# Designing a minibinder for a Chromatiaceae HEPN domain-containing protein

Target sequence: MSPWMWLCVPARNRTVRPVWRRRSIATCCRMGSSCMADAAAAVVAAWISKAERDLASASRLLDGTPPYPDTAVYHCQQAGEKALKAYLAAHGRPIRRVHDLVLLIDTCVGLDASFSQLAEAAEILTPYGTTFRYPGAATEPHLSDALEAIDCATRILDHVRMALYG

Starting binder: SNDDIDEDDEEFMALSYVAIKVLMPQGMTKEDVLNVVKMLDFKSIDELINFVGKFVHLSPEYKEIYEVLKKLAAQ

Modelled complex:
Amino acid sequence: MSPWMWLCVPARNRTVRPVWRRRSIATCCRMGSSCMADAAAAVVAAWISKAERDLASASRLLDGTPPYPDTAVYHCQQAGEKALKAYLAAHGRPIRRVHDLVLLIDTCVGLDASFSQLAEAAEILTPYGTTFRYPGAATEPHLSDALEAIDCATRILDHVRMALYG
Amino acid sequence: SNDDIDEDDEEFMALSYVAIKVLMPQGMTKEDVLNVVKMLDFKSIDELINFVGKFVHLSPEYKEIYEVLKKLAAQ
Repeated sequence: MSPWMWLCVPARNRTVRPVWRRRSIATCCRMGSSCMADAAAAVVAAWISKAERDLASASRLLDGTPPYPDTAVYHCQQAGEKALKAYLAAHGRPIRRVHDLVLLIDTCVGLDASFSQLAEAAEILTPYGTTFRYPGAATEPHLSDALEAIDCATRILDHVRMALYG
Repeated sequence: SNDDIDEDDEEFMALSYVAIKVLMPQGMTKEDVLNVVKMLDFKSIDELINFVGKFVHLSPEYKEIYEVLKKLAAQ
């Protein structure tokens, strides 16, 4: 993987400059083009915003009576997926047609080994992207499964936000 | 087929739109288009153009983006 595939993320979306910005080599920003860096930052921010909305939706689906754990775990998987894709896009490693969070985490570990601590969360969430979105799912998740899924998605999203903006 | 990702299409059209709308006011170049292709994991400029082309009937903004991409690719 070429270092020039790295994408810069400017600090415009935050008051504090992201730590990873010092790792952005001029080559990844099209030799200093701030316009391409702005485009990359907008894409990354859009992914994070959607991930945050998915996680909030999962929480809302569990607060009601009755709760909807099957729909909530789907949104948890979506939140984790979008968060990891945001991280990869920020680092020039876009992955468009992958929904397997284990694969996404393995790719992130190649960039930052600290992502290895999220491997179990990725394994828990990955089946939720497909298992419950179609009729005939083999096993309905319990409320406890959905609470675990929220924790997994929160850990992934928090890790990504810290890496991008913290 | 891996070339037809239905549930991803709307998401990636929105991301393509976001990236291109940032670049257009600054005088977008063919090199910018190549970088968007790489940023969003398309195989080529032609793939991005054909992808955006699937959405041109949905809004004038998508049609505008499509025409700009075609013009730049022809350079």

All structures and binding effects here are computed predictions rather than measurements.

## Along the binder's first helix

What is the predicted effect on binding of alanine in place of the binder's Glu11?

Result: Positive. Glu11 lies against target Trp47 and Lys82, whereas alanine makes no lasting contact. The binder shifts, and its Phe12 trades target Trp47 for Ile95 and Arg97. Removing a charge beside an aromatic ring may help. This variant becomes the baseline.

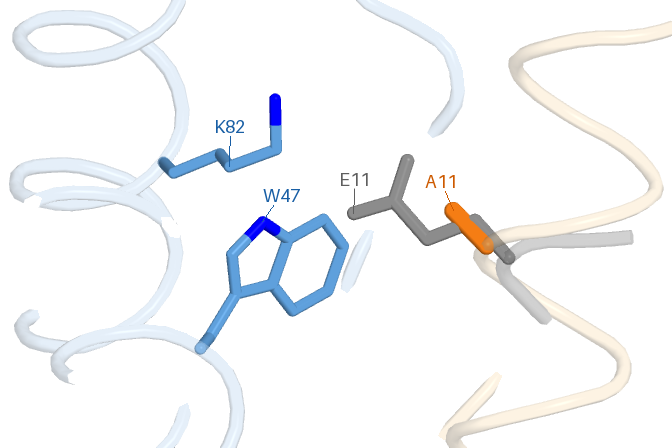
Alanine in place of Glu11 near target Trp47 and Lys82, with the old side chain gray, the new one orange and target residues blue. Dashes in these pictures mark polar contacts in a single prediction; the discussion ignores those that don't recur across predictions.

Does tryptophan in place of the binder's Asp8 give the target a stronger predicted partner than the baseline?

Result: No, a much weaker one, with no reliable placement. Aspartate touches target Arg97 and hydrogen-bonds to His99, despite the like-charged Glu81 nearby. A bulky ring probably fits this polar site poorly.

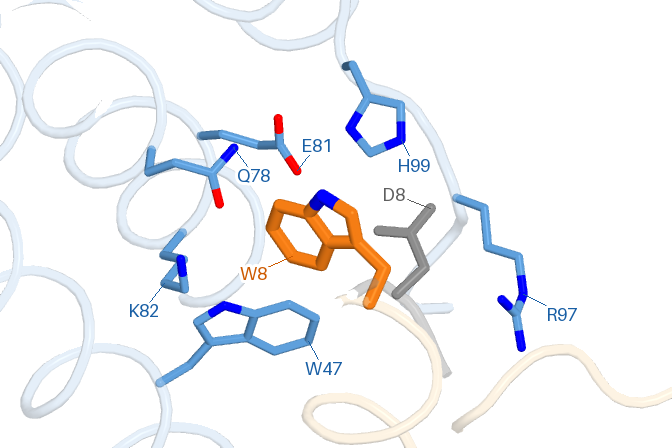
Tryptophan in place of Asp8, overlaid on the earlier pose, near target Glu81, Arg97 and His99.

Would glutamine in place of the binder's Leu15 count as affinity-maturing?

Result: No, it erodes predicted affinity. Glutamine keeps leucine's contacts with target Val43 and Trp47 and adds a hydrogen bond to Trp47, but the binder shifts and loses contacts elsewhere. That bond may not repay the cost of burying a polar amide.

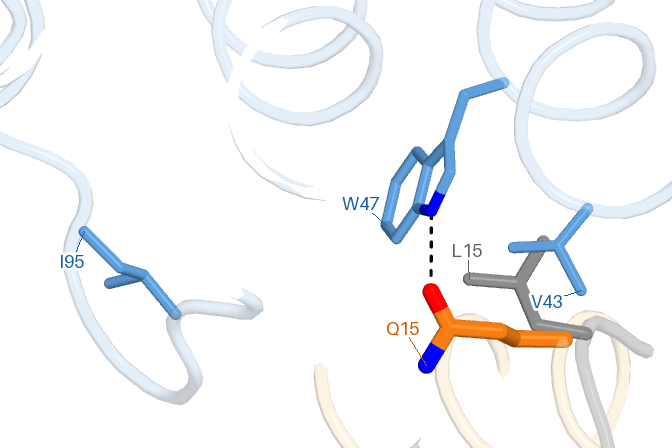
Glutamine in place of Leu15, near target Val43 and Trp47.

Is proline in place of the binder's Val22 harmful or helpful?

Result: Very harmful to predicted binding, leaving the pose uncertain. Valine rests against target Asp38 and Ala39. Proline lacks a backbone amide hydrogen and probably distorts the helix here.

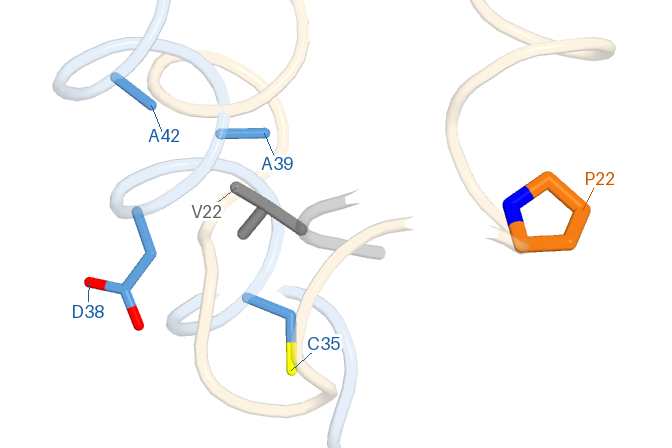
Proline in place of Val22, overlaid on the earlier pose, near target Asp38 and Ala39.

## Around the target's Arg96 loop

What affinity change is expected with glycine in place of the binder's Asp41?

Result: An increase. This loop aspartate touches target Pro94 and forms a salt bridge with Arg96; glycine only grazes them. The pose shifts, and binder Asp6 gains contact with target Arg97 and a hydrogen bond to His99, which binder Asp8 gives up. A small, flexible residue may let the binder settle better. Gly41 joins Ala11 in the baseline.

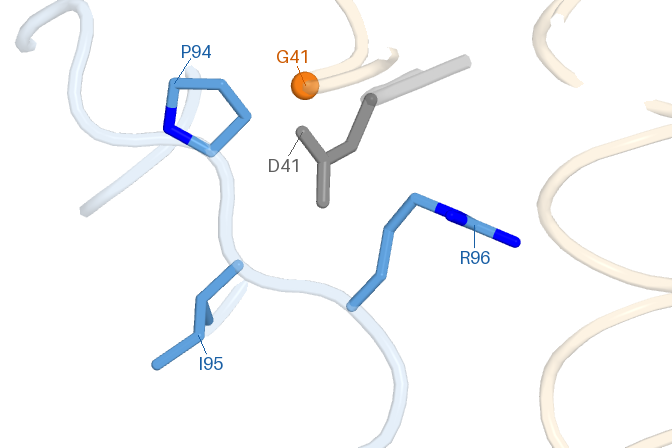
Glycine in place of Asp41, near target Pro94 and Arg96.

How does glutamate in place of the binder's Phe12 affect predicted binding?

Result: Neutrally. In the current baseline, this first-helix phenylalanine touches target Trp47 and Arg96. Glutamate loses Trp47 but forms a salt bridge with Arg96, apparently an even trade. Phe12 stays.

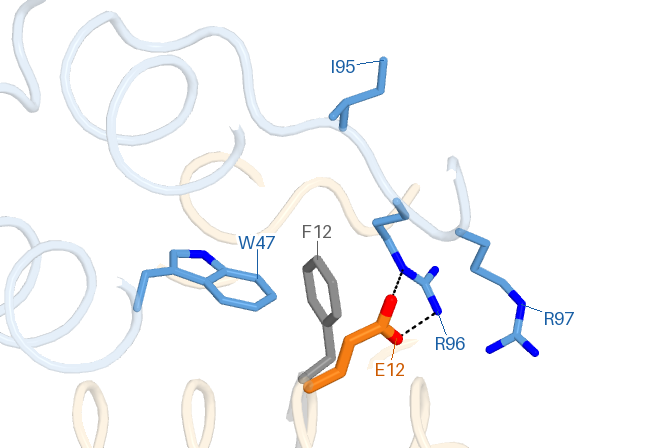
Glutamate in place of Phe12, near target Trp47 and Arg96.

Does the binder become a stronger predicted partner with glutamate in place of Ser1 and glutamine in place of Phe12?

Result: No, a far weaker one. Neither residue at position 1 holds a contact. Glutamine touches target Arg96 but loses Trp47 and cannot form a salt bridge. That could explain the drop, though the replacements are not tested separately.

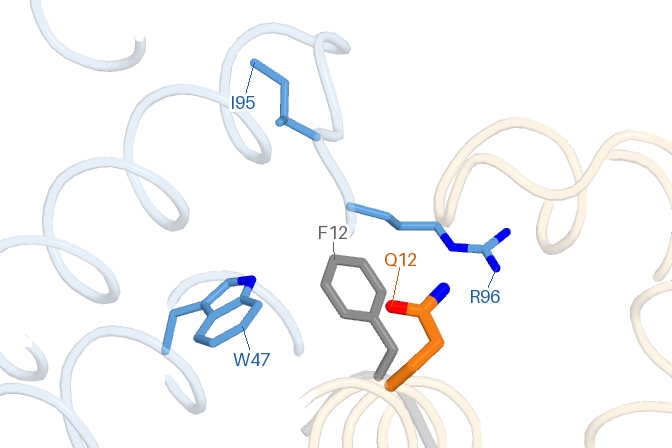
Glutamine in place of Phe12, near target Trp47 and Arg96.

## The target's helical face and neighboring loop

Would phenylalanine in place of the binder's Met39 mature affinity?

Result: No, predicted affinity falls sharply. From the second helix, methionine lies over target Met36, Ala39 and Ala40. Phenylalanine exchanges Ala39 for Val43, while binder Asp32 and Leu40 lose their contacts with this face. The rigid ring may fit less well than a flexible chain.

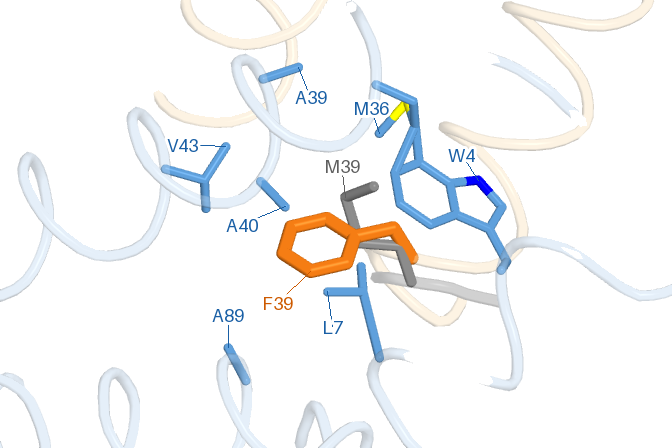
Phenylalanine in place of Met39, near target Met36, Ala39, Ala40 and Val43.

Does leucine in place of the binder's Phe12 help or harm?

Result: It greatly harms predicted binding. Leucine keeps target Arg96 but loses Trp47, and binder Asp8 loses a hydrogen bond to the backbone of target Arg97. Position 12 seems to need either an aromatic ring or a negative charge.

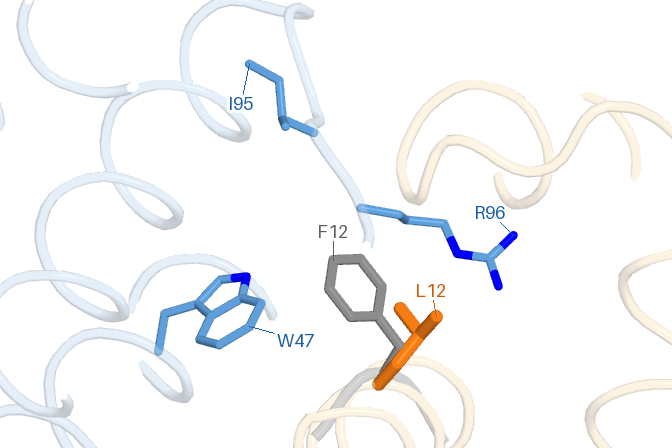
Leucine in place of Phe12, near target Trp47 and Arg96.

What is the expected affinity change with aspartate in place of the binder's Phe42?

Result: A large decrease, with no dependable pose. This loop phenylalanine rests against target Arg96. Aspartate could in principle pair with arginine, but the ring may supply needed packing or support the binder's fold.

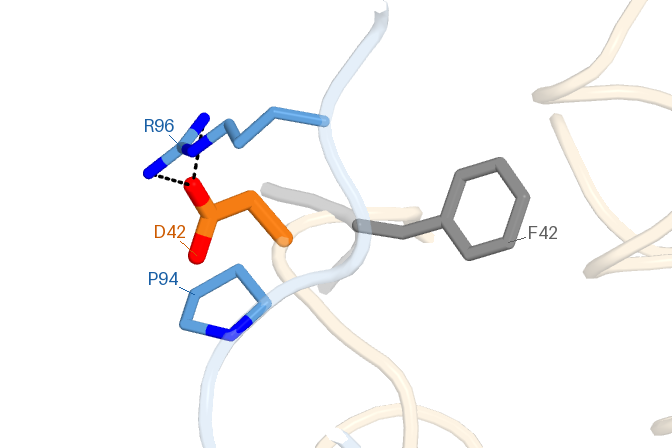
Aspartate in place of Phe42, near target Pro94 and Arg96.

What effect on binding is predicted for phenylalanine in place of the binder's Leu40?

Result: Strongly negative. Both side chains reach target Val43 from the second helix, so the contacts do not explain the loss.

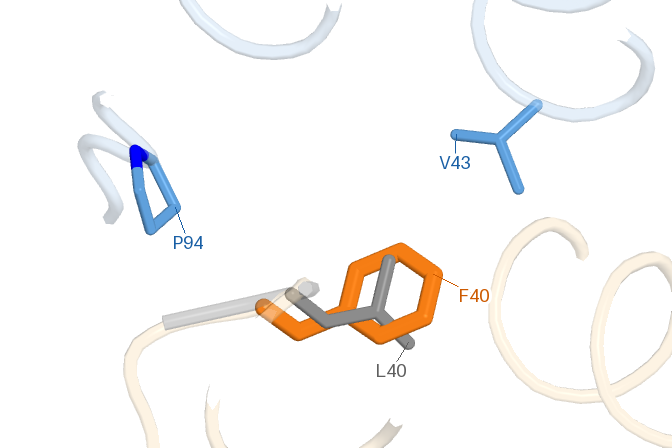
Phenylalanine in place of Leu40, near target Val43 and Pro94.

Is the binder a stronger predicted partner with tryptophan in place of its Gly41?

Result: No, a much weaker one. Where glycine skims target Pro94 and Arg96, tryptophan lies against Arg93 and Pro94, and binder Asp6 loses contact with target His99. Since glycine also outperforms aspartate, this loop position probably benefits from smallness or flexibility.

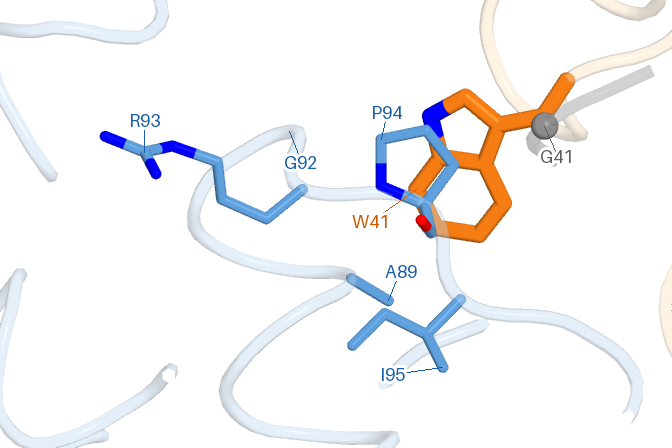
Tryptophan in place of Gly41, near target Arg93 and Pro94.

Is glutamine in place of the binder's Met39 an affinity-maturing replacement?

Result: No, predicted affinity erodes severely, and the binder cannot be placed reliably. Glutamine resembles methionine in length, but its amide probably suits nonpolar target Met36, Ala39 and Ala40 poorly. Given phenylalanine's result, both shape and hydrophobicity appear to matter.

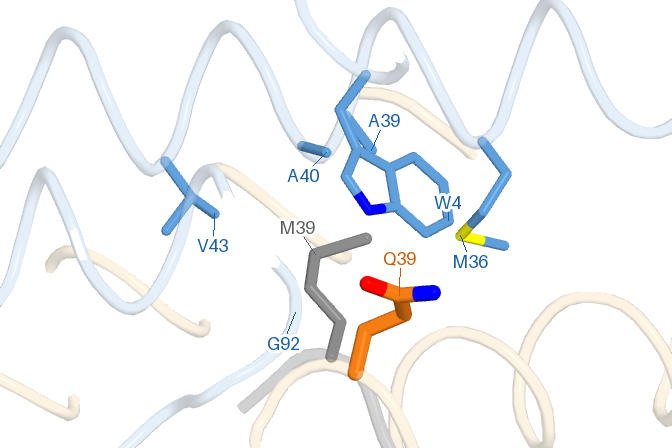
Glutamine in place of Met39, overlaid on the earlier pose, near target Met36, Ala39 and Ala40.

## Around the target's Trp47

Is methionine in place of the binder's Leu15 harmful or helpful?

Result: Helpful to predicted binding. Methionine keeps target Val43 and Trp47 and also reaches Ala46 and Lys50. Its longer chain seems to cover more of the helix without glutamine's polarity. Met15 enters the baseline.

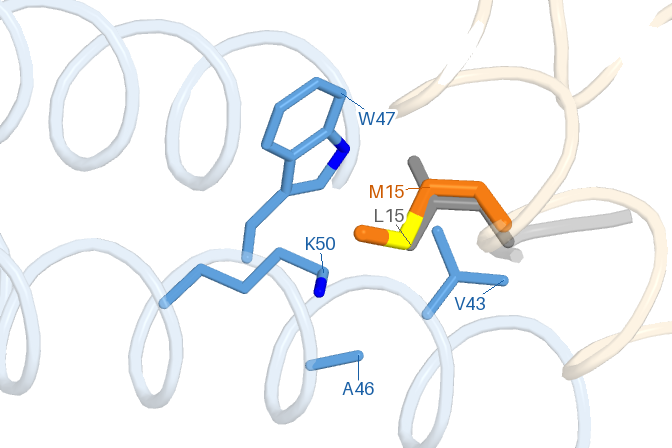
Methionine in place of Leu15, near target Val43, Ala46, Trp47 and Lys50.

What affinity change is expected with glutamate in place of the binder's Phe12 and alanine in place of its Val18?

Result: An increase. Glu12 again trades target Trp47 for a salt bridge with Arg96, while Ala18 keeps target Ala42 and releases Val43. Binder Asp6 and Asp8 gain salt bridges with target Arg97, although Asp8 loses one with Lys85. Glu12 alone is neutral before Met15 arrives, and Ala18 is never tested alone, so neither can take the credit. Both are kept.

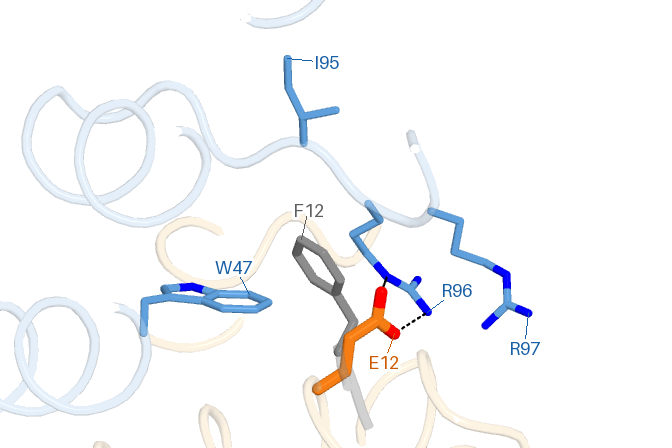
Glutamate in place of Phe12, near target Trp47, Arg96 and Arg97.

## What the target favors

The best design carries Ala11, Glu12, Met15, Ala18 and Gly41. It is predicted to bind far better than the starting binder, with a confidently modeled interface.

Final binder: SNDDIDEDDEAEMAMSYAAIKVLMPQGMTKEDVLNVVKMLGFKSIDELINFVGKFVHLSPEYKEIYEVLKKLAAQ

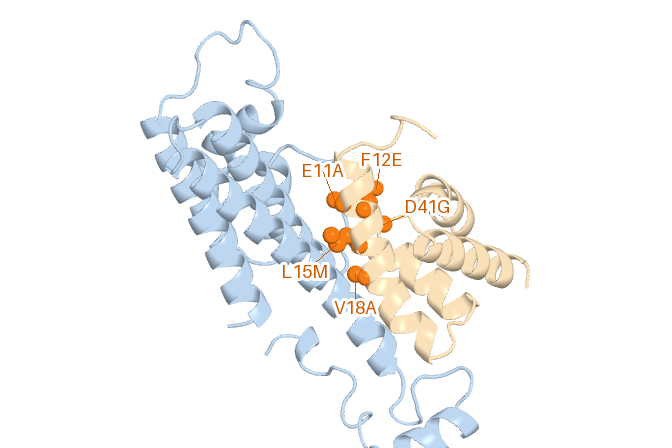
The final complex, with the target pale blue, the binder pale orange and side chains that differ from the start as orange spheres.

The predictions favor well-fitted nonpolar side chains along the target's helix from Cys35 to Lys50: methionine at binder positions 15 and 39, valine at 22 and leucine at 40. Binder Leu23 also contacts this face but is untested.

At the target's basic loop, they favor an acidic partner. Binder Asp6, Asp8 and Asp9 pair with target Arg97, while binder Glu12 and Glu47 pair with target Arg96. Phenylalanine is a workable alternative at binder position 12 and is preferred to aspartate at 42. Small residues suit binder positions 11 and 41, and alanine fits at 18 alongside Glu12.

The predictions argue against proline at binder position 22, glutamine at 15 or 39, leucine and possibly glutamine at 12, and bulky rings at 8, 39, 40 or 41.